# Designing a minibinder for a GIY-YIG nuclease family protein

The target is a GIY-YIG nuclease family protein from Nitrospinota.

Target sequence: MPTQKDNLQSAIKSIIQLGGIDESQLNPLPSSGSYALIIDVARKINLRPEKPWTIEPGIYIYAGRASRSLPARLERHKKRVKPIHWHIDWITTHRSAKIMNTIILPDHPEQECAIIRALVSTTSSSFPFRRYGSSDCKEGCPAHLIMIANSKRPYIA

Starting binder: NDEEIERKLRELQQSADKSSNEEFLKNLREFKKKYGDTKFWEEAKEFKLEIKEMYDLKEEILKILHN

Co-folded model of the target and the binder:
């Protein structure tokens, strides 16, 4: 069984192989593109009754796109206080979740589902919620939120 | 009293998202100085471990991205 560390490495490298670039290495940020948010969920998130799911602790990747104003879209994801408009907002506004990094495929907003396909083909991953964030997807992706590690966080001394 | 100390612990926990690791550790040391003899210190130590794991994960992600 791959370790949490092995699965995380495989996930990130597969996105880099698609042309993904760490957000910190892009200045200025492109106006359009696809992106992967690496999200750490430290404690179980219970979204009931508003939503029919709970989110287990672990490392998740959310795939998104912006045809324009990508920097504004990414900045909005990082805000913890905002009106809920997107499914992902329920997670990014929760205190137990934190965006650790963003990887961007510049100038290719059409590559959103390719991120998910690459993760499925290169990692031991799961879709905790079918159709999560993929209602507009025409390529048939099961969801745009994918769990790549179910971590109980190792004790560190 | 216990109610005040618990409030201070919640403030420490809530501030972790907005502080640097250095600032969080400073605040935690101050909490230990004042309240290290209380039952609330065990919970603060557990939270310190949670925060350390978060920063260790960030470091690991950056290593992967930059290799």
């Amino acid at each position: 069984m791959p370790t949490q560390k092995d699965n995380l490495q495989s996930a990130i490298k597969s996105i880099i192989q698609l042309g993904g670039i760490d957000e910190s290495q892009l200045n200025p940020l492109p106006s359009s593109g696809s992106y992967a948010l690496i999200i750490d969920v430290a404690r179980k998130i219970n979204l009931r009754p508003e939503k029919p799911w709970t989110i287990e602790p672990g490392i998740y990747i959310y795939a998104g796109r912006a045809s324009r104003s990508l920097p504004a879209r990414l900045e909005r994801h990082k805000k913890r206080v905002k009106p809920i408009h997107w499914h992902i907002d329920w997670i990014t506004t929760h205190r137990s979740a934190k965006i650790m990094n963003t990887i961007i495929l510049p100038d290719h907003p059409e590559q959103e589902c390719a991120i998910i396909r690459a993760l499925v083909s290169t990692t031991s991953s799961s879709f905790p919620f079918r159709r999560y964030g993929s209602s507009d997807c025409k390529e048939g992706c099961p969801a745009h939120l994918i769990m790549i590690a179910n971590s109980k966080r190792p004790y560190i001394a | 009293n216990d109610e005040e100390i618990e409030r201070k612990l919640r403030e420490l926990q809530q501030s972790a998202d907005k502080s640097s690791n250095e600032e969080f550790l400073k605040n935690l040391r101050e909490f230990k100085k004042k309240y290290g003899d209380t039952k609330f210190w065990e919970e603060a130590k557990e939270f310190k471990l949670e925060i350390k794991e978060m920063y260790d994960l960030k470091e690991e992600i950056l290593k992967i991205l930059h290799n």

Every structure and binding verdict here comes from computation rather than experiment.

## Round 1: What does L57Y do in the binder's third helix?

It gives a predicted loss. Neither the leucine nor the larger, aromatic tyrosine version has a reliable placement on the target, so contacts cannot explain the difference. The starting design remains the reference.

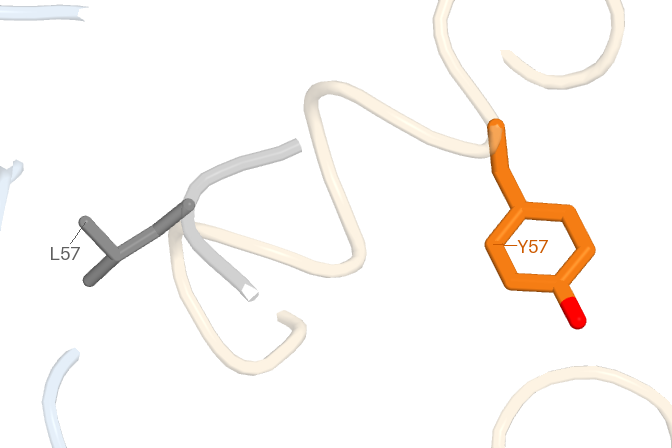
L57Y, with no target residue close enough to draw; close-ups show old side chains in gray, new ones in orange and target residues in blue. The close-ups each come from a single predicted structure, whose polar contacts are dashed; the text counts only contacts that most of the models share.

## Round 2: How does I61F fare, one turn along?

Predicted affinity is lower. An aromatic ring replaces a branched aliphatic side chain, but the binding position is uncertain before and after, leaving the cause unknown. Ile61 stays.

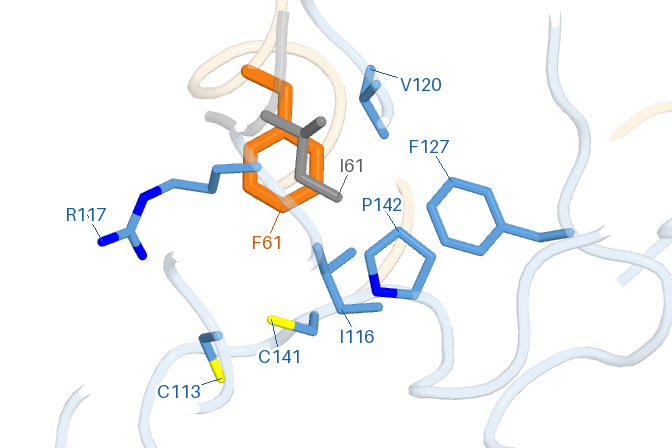
I61F, with target residues including Ile116, Arg117, Val120 and Phe127.

## Round 3: What happens with I51Q, also in helix 3?

The result is a predicted gain, and this design becomes the reference. The binder now takes a defined position, although its Gln51 makes no consistent target contact. The benefit may be indirect: removing a hydrophobic side chain could discourage competing arrangements.

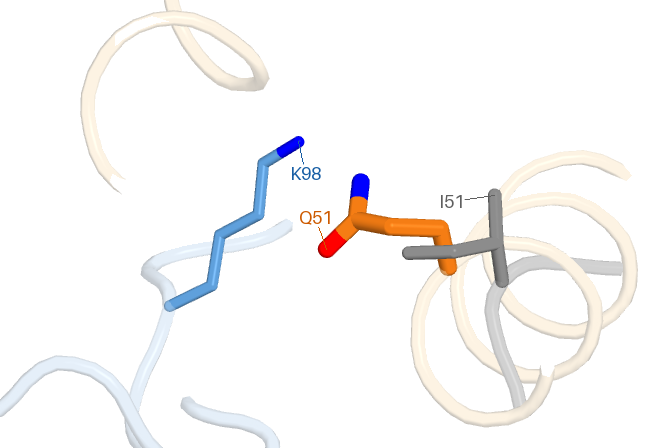
I51Q, with target Lys98.

## Round 4: What do E46F and I64M do together?

They cause a large predicted loss and are dropped. In the reference, binder Glu46 forms a salt bridge with target Arg43 and touches Ile156, while binder Ile64 rests against the target helix at Leu8, Gln9, Ile12 and Lys13. Phenylalanine removes a charge and methionine changes the packing shape. The variant has no dependable placement, and either mutation could be responsible.

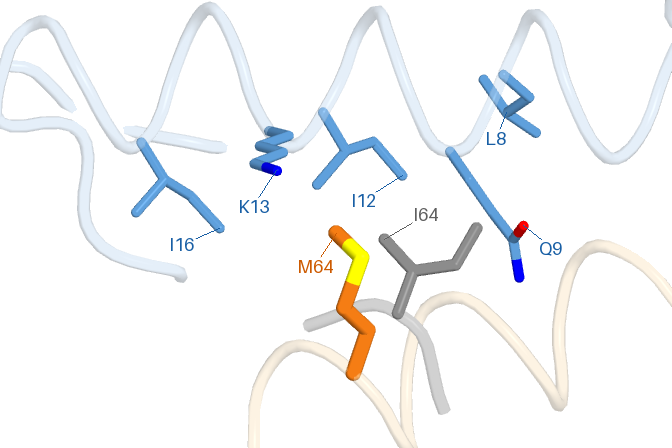
I64M, with target Leu8, Gln9, Ile12, Lys13 and Ile16.

## Round 5: How does L65M affect the end of helix 3?

Predicted affinity is much lower, so Leu65 stays. This leucine lies against target Ile12, Asp22, Asn101 and Ile103; with methionine, the binder's position becomes uncertain. Both are hydrophobic, which suggests that leucine's branched, less flexible shape matters here.

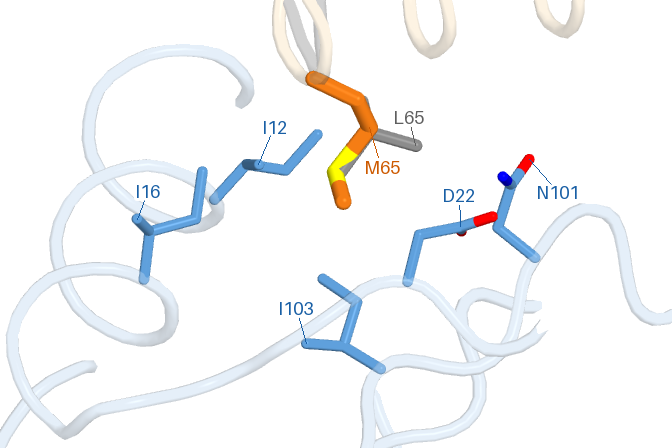
L65M, with target Ile12, Ile16, Asp22, Asn101 and Ile103.

## Round 6: What comes of pairing L9Q with E46K?

The pair is predicted to be very harmful and is discarded, with no clear binding position left. Binder Leu9, in helix 1, has no lasting target contact but may support the fold. Lys46 would put a positive charge where glutamate pairs with target Arg43. Repulsion is plausible, though the two mutations cannot be separated.

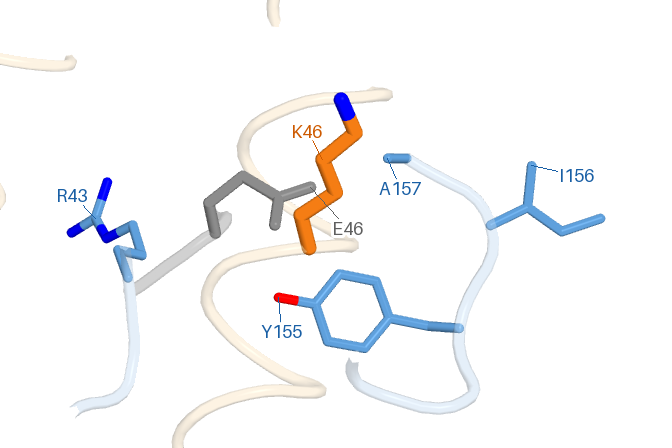
E46K, with target Arg43, Tyr155, Ile156 and Ala157.

## Round 7: How do D17W and I64L fare together?

They make a far poorer predicted binder, with no trustworthy placement, and are not kept. Binder Asp17, in helix 1, forms salt bridges with target Arg80 and Lys98, which tryptophan cannot do. Leu64 moves the branch point of a side chain that fits against the target helix around Ile12. Either could contribute.

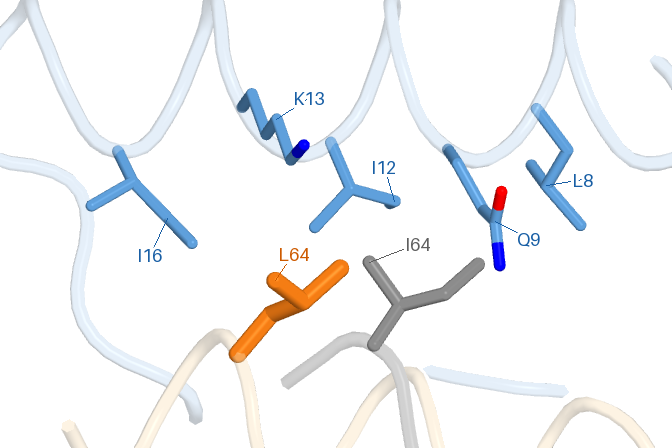
I64L, with target Leu8, Gln9, Ile12, Lys13 and Ile16.

## Round 8: What does L57F do to the reference?

A large predicted loss follows, and Leu57 stays. The leucine sits against the target's strands at Asp40, Ile59 and Met100, and with phenylalanine the complex becomes ill-defined. The ring may be too bulky. Tyrosine's loss in round 1 agrees, although that comparison lacks a reliable structure.

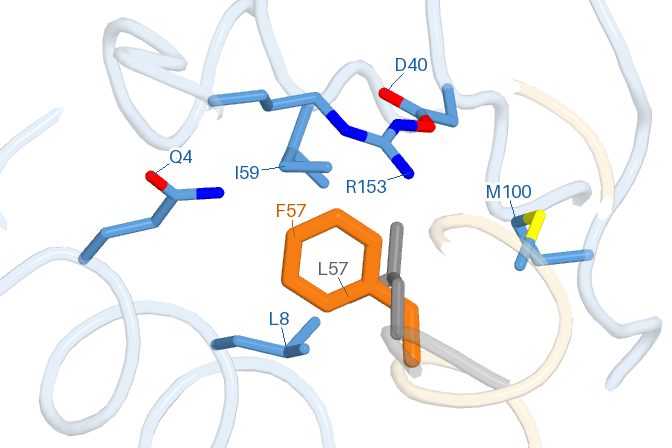
L57F, with target residues including Asp40, Ile59, Met100 and Arg153.

## Round 9: What is the effect of E50Y, midway along helix 3?

Predicted affinity is about the same, and the reference is unchanged. Binder Glu50 touches target Ala42 and Arg43 and forms salt bridges with Arg43 and Arg95. Tyrosine gives up those bridges and packs against Ala42 and Tyr155. Binder Glu53 also loses its bridge to target Arg43, while binder Met54 reaches target Met100. New packing may offset the lost charge pairs.

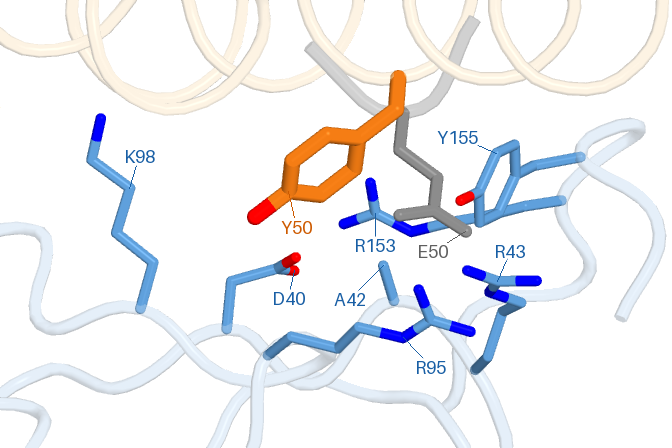
E50Y, with target residues including Ala42, Arg43, Arg95 and Tyr155.

## Round 10: What if E43D and E46D shorten two acidic side chains?

Predicted affinity falls sharply, and both are dropped. Binder Glu43 only grazes target Arg95, whereas binder Glu46 pairs with target Arg43. Aspartate keeps the charge but has less reach, which might break that pair. The variant's position is too uncertain to check.

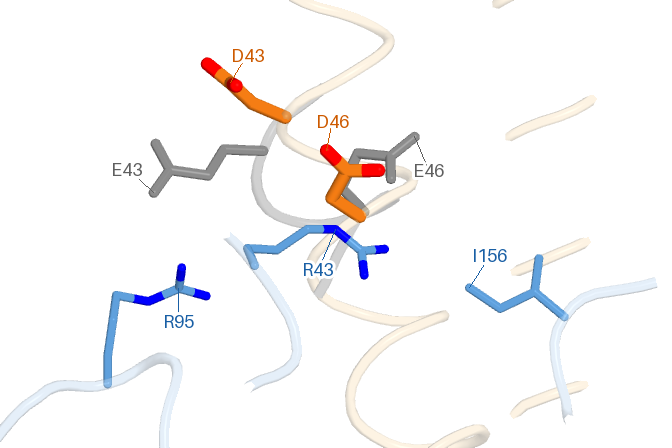
E43D and E46D, with target Arg43, Arg95 and Ile156.

## Round 11: How do E53V and L57T act together in helix 3?

They bring a large predicted gain, and both enter the reference. Binder Glu53 forms salt bridges with target Arg43 and Arg153; valine instead packs against Ala42, Tyr155 and Ile156, a largely nonpolar patch. Binder Thr57 keeps leucine's contacts with target Asp40, Ile59 and Met100 and adds hydrogen bonds to Asp40 and Arg153. Its small size and hydroxyl seem suited to this partly polar site.

Neighbors shift too. Binder Glu50 gains a hydrogen bond to target Ser96, and binder Met54 gains contact with target Ala42 and Ser96, while binder Leu65 loses target Ile12 and Ile103. Neither mutation is tested alone, so the credit belongs to the pair.

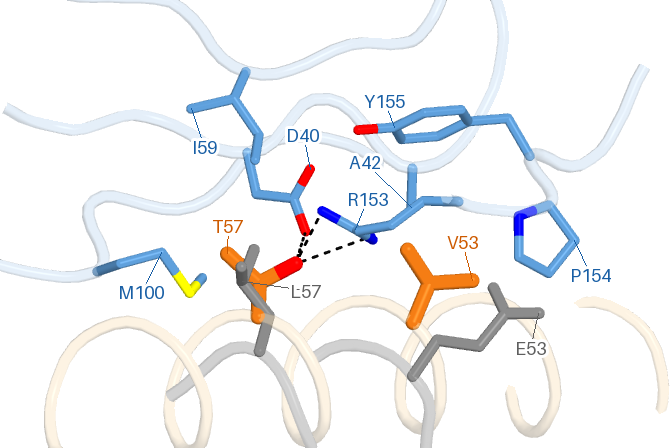
E53V and L57T, with target residues including Asp40, Ala42, Met100, Arg153 and Tyr155.

## Round 12: What follows from Q13Y with H66F?

This is a much poorer predicted binder, and it is set aside. Binder Gln13, in helix 1, leans on target Arg95, while His66, at the end of helix 3, has no regular target contact. With both replaced, no reliable placement emerges, and this round cannot say which is responsible.

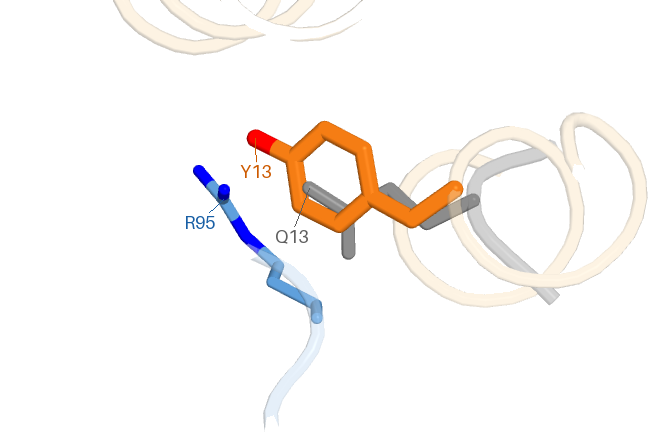
Q13Y, with target Arg95.

## Round 13: How does D56E combine with H66F?

The combination is predicted to be strongly harmful and is not adopted. Neither Asp56 nor His66 of the binder consistently touches the target, so contacts do not explain why its position becomes uncertain. H66F, shared with round 12, is a suspect.

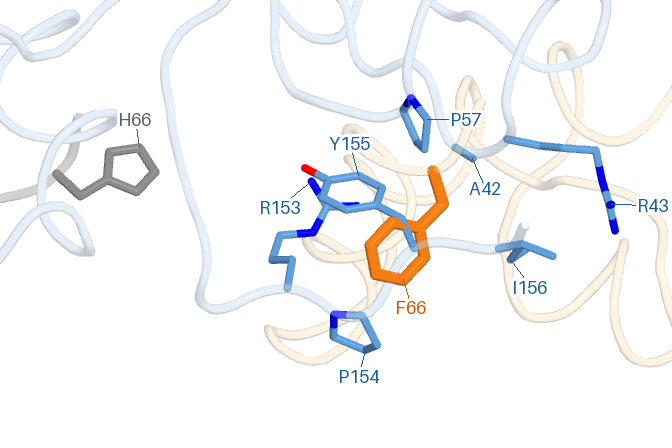
H66F, with target residues including Ala42, Arg43, Arg153 and Tyr155.

## Round 14: What do E50I and E60V do in helix 3?

Predicted affinity is far lower, so both glutamates stay. Binder Glu50 forms a salt bridge with target Arg43, hydrogen-bonds to Ser96 and touches Ala42 and Ile156. Binder Glu60 just brushes target Leu8 and Arg153. The variant has no well-defined placement. Since Tyr50 is tolerated in round 9, losing that charge may not be the whole explanation; two new beta-branched residues could also weaken the helix.

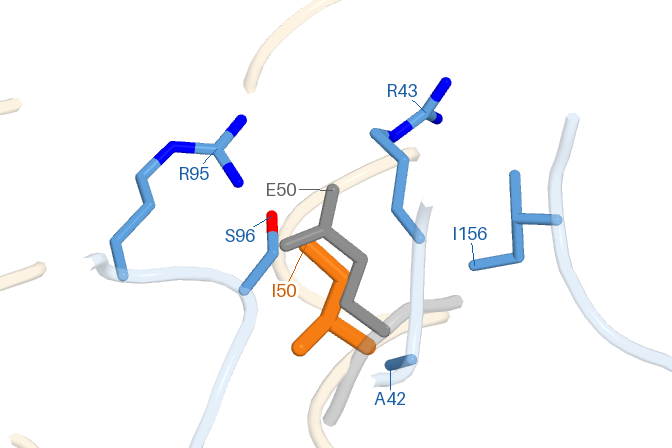
E50I, with target Ala42, Arg43, Arg95, Ser96 and Ile156.

## Round 15: What does H66F do alone?

It produces a large predicted loss, and His66 stays. This mutation is enough to unsettle the binder's position, so it could account for rounds 12 and 13. Contacts offer no reason, though an exposed hydrophobic ring might favor competing arrangements.

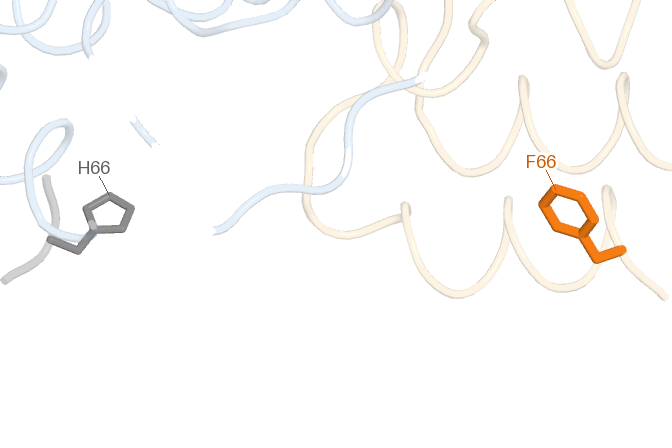
H66F, with no target residue close enough to draw.

## Round 16: How does Q13Y fare with M54H?

The pair is predicted to be harmless, with no clear gain, so the reference stands. Binder Tyr13 keeps glutamine's contact with target Arg95 and adds a hydrogen bond to it. Binder Met54 lies across target Ala42, Ser96, Ala97, Lys98 and Met100. Histidine covers much the same surface and hydrogen-bonds to Asp40 and the Ser96 backbone. Binder Val53 meanwhile trades target Ile156 for Arg153. Extra hydrogen bonds may bring little because polar groups must first shed water.

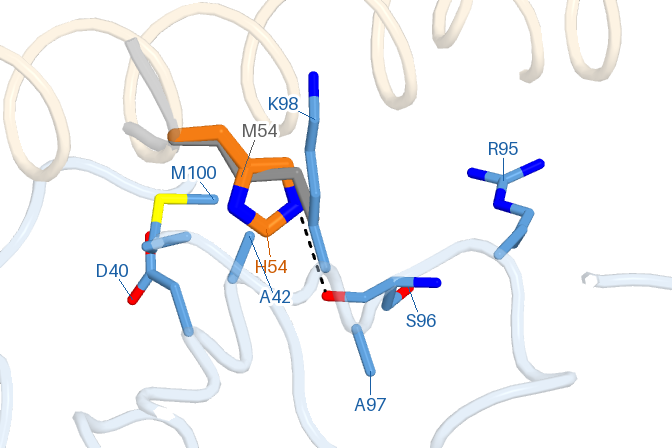
Q13Y and M54H, with target residues including Asp40, Arg95, Ser96 and Met100.

## Round 17: What does E43D do alone?

Predicted affinity is essentially unchanged, and Glu43 stays. Aspartate turns a glancing contact with target Arg95 into a salt bridge, perhaps too exposed to add much. This points to E46D as the likelier problem in round 10, although the reference has since changed.

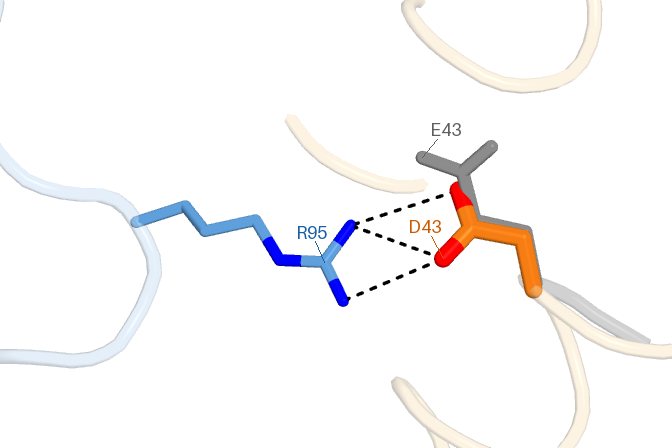
E43D, with target Arg95.

## What the predictions favor

The best design carries I51Q, E53V and L57T. It has a confidently modeled interface and is a far better predicted binder than the start.

Final binder: NDEEIERKLRELQQSADKSSNEEFLKNLREFKKKYGDTKFWEEAKEFKLEQKVMYDTKEEILKILHN

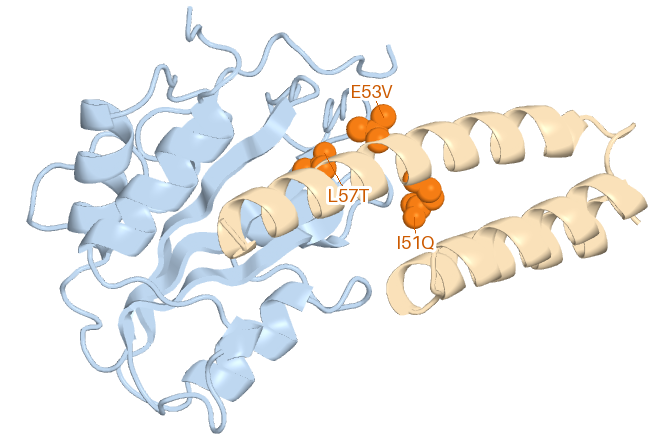
The final complex, with the target pale blue, the binder pale orange and side chains that differ from the start as orange spheres.

Helix 3 carries most of the interface. The predictions favor nonpolar Val53 against target Ala42, Tyr155 and Ile156, together with small, polar Thr57 bonding to target Asp40 and Arg153. Binder position 54 needs to cover the target surface from Ser96 to Met100, as methionine does and histidine can. Binder Lys58 hydrogen-bonds to target Asn101 and the Met100 backbone. Further along, the predictions favor keeping the binder's branched hydrophobic residues: Ile61 and Ile64 around target Ile12, and Leu65 beside target Asp22.

Acidic side chains meet the target's basic ones, with binder Asp17 pairing with Arg80 and Lys98, and binder Glu50 with Arg43. Binder Gln13 and Phe47 rest on target Arg95, and binder Leu49 on target Ile156. Added polar bonds at binder positions 13, 43 and 54 bring no clear predicted gain.

Away from direct contact, the predictions favor polar Gln51 and His66. They argue against aromatic rings at binder position 57, methionine at 65 and phenylalanine at 66. Changes at 17, 46 and 64 also call for caution, although each appears only in paired mutations.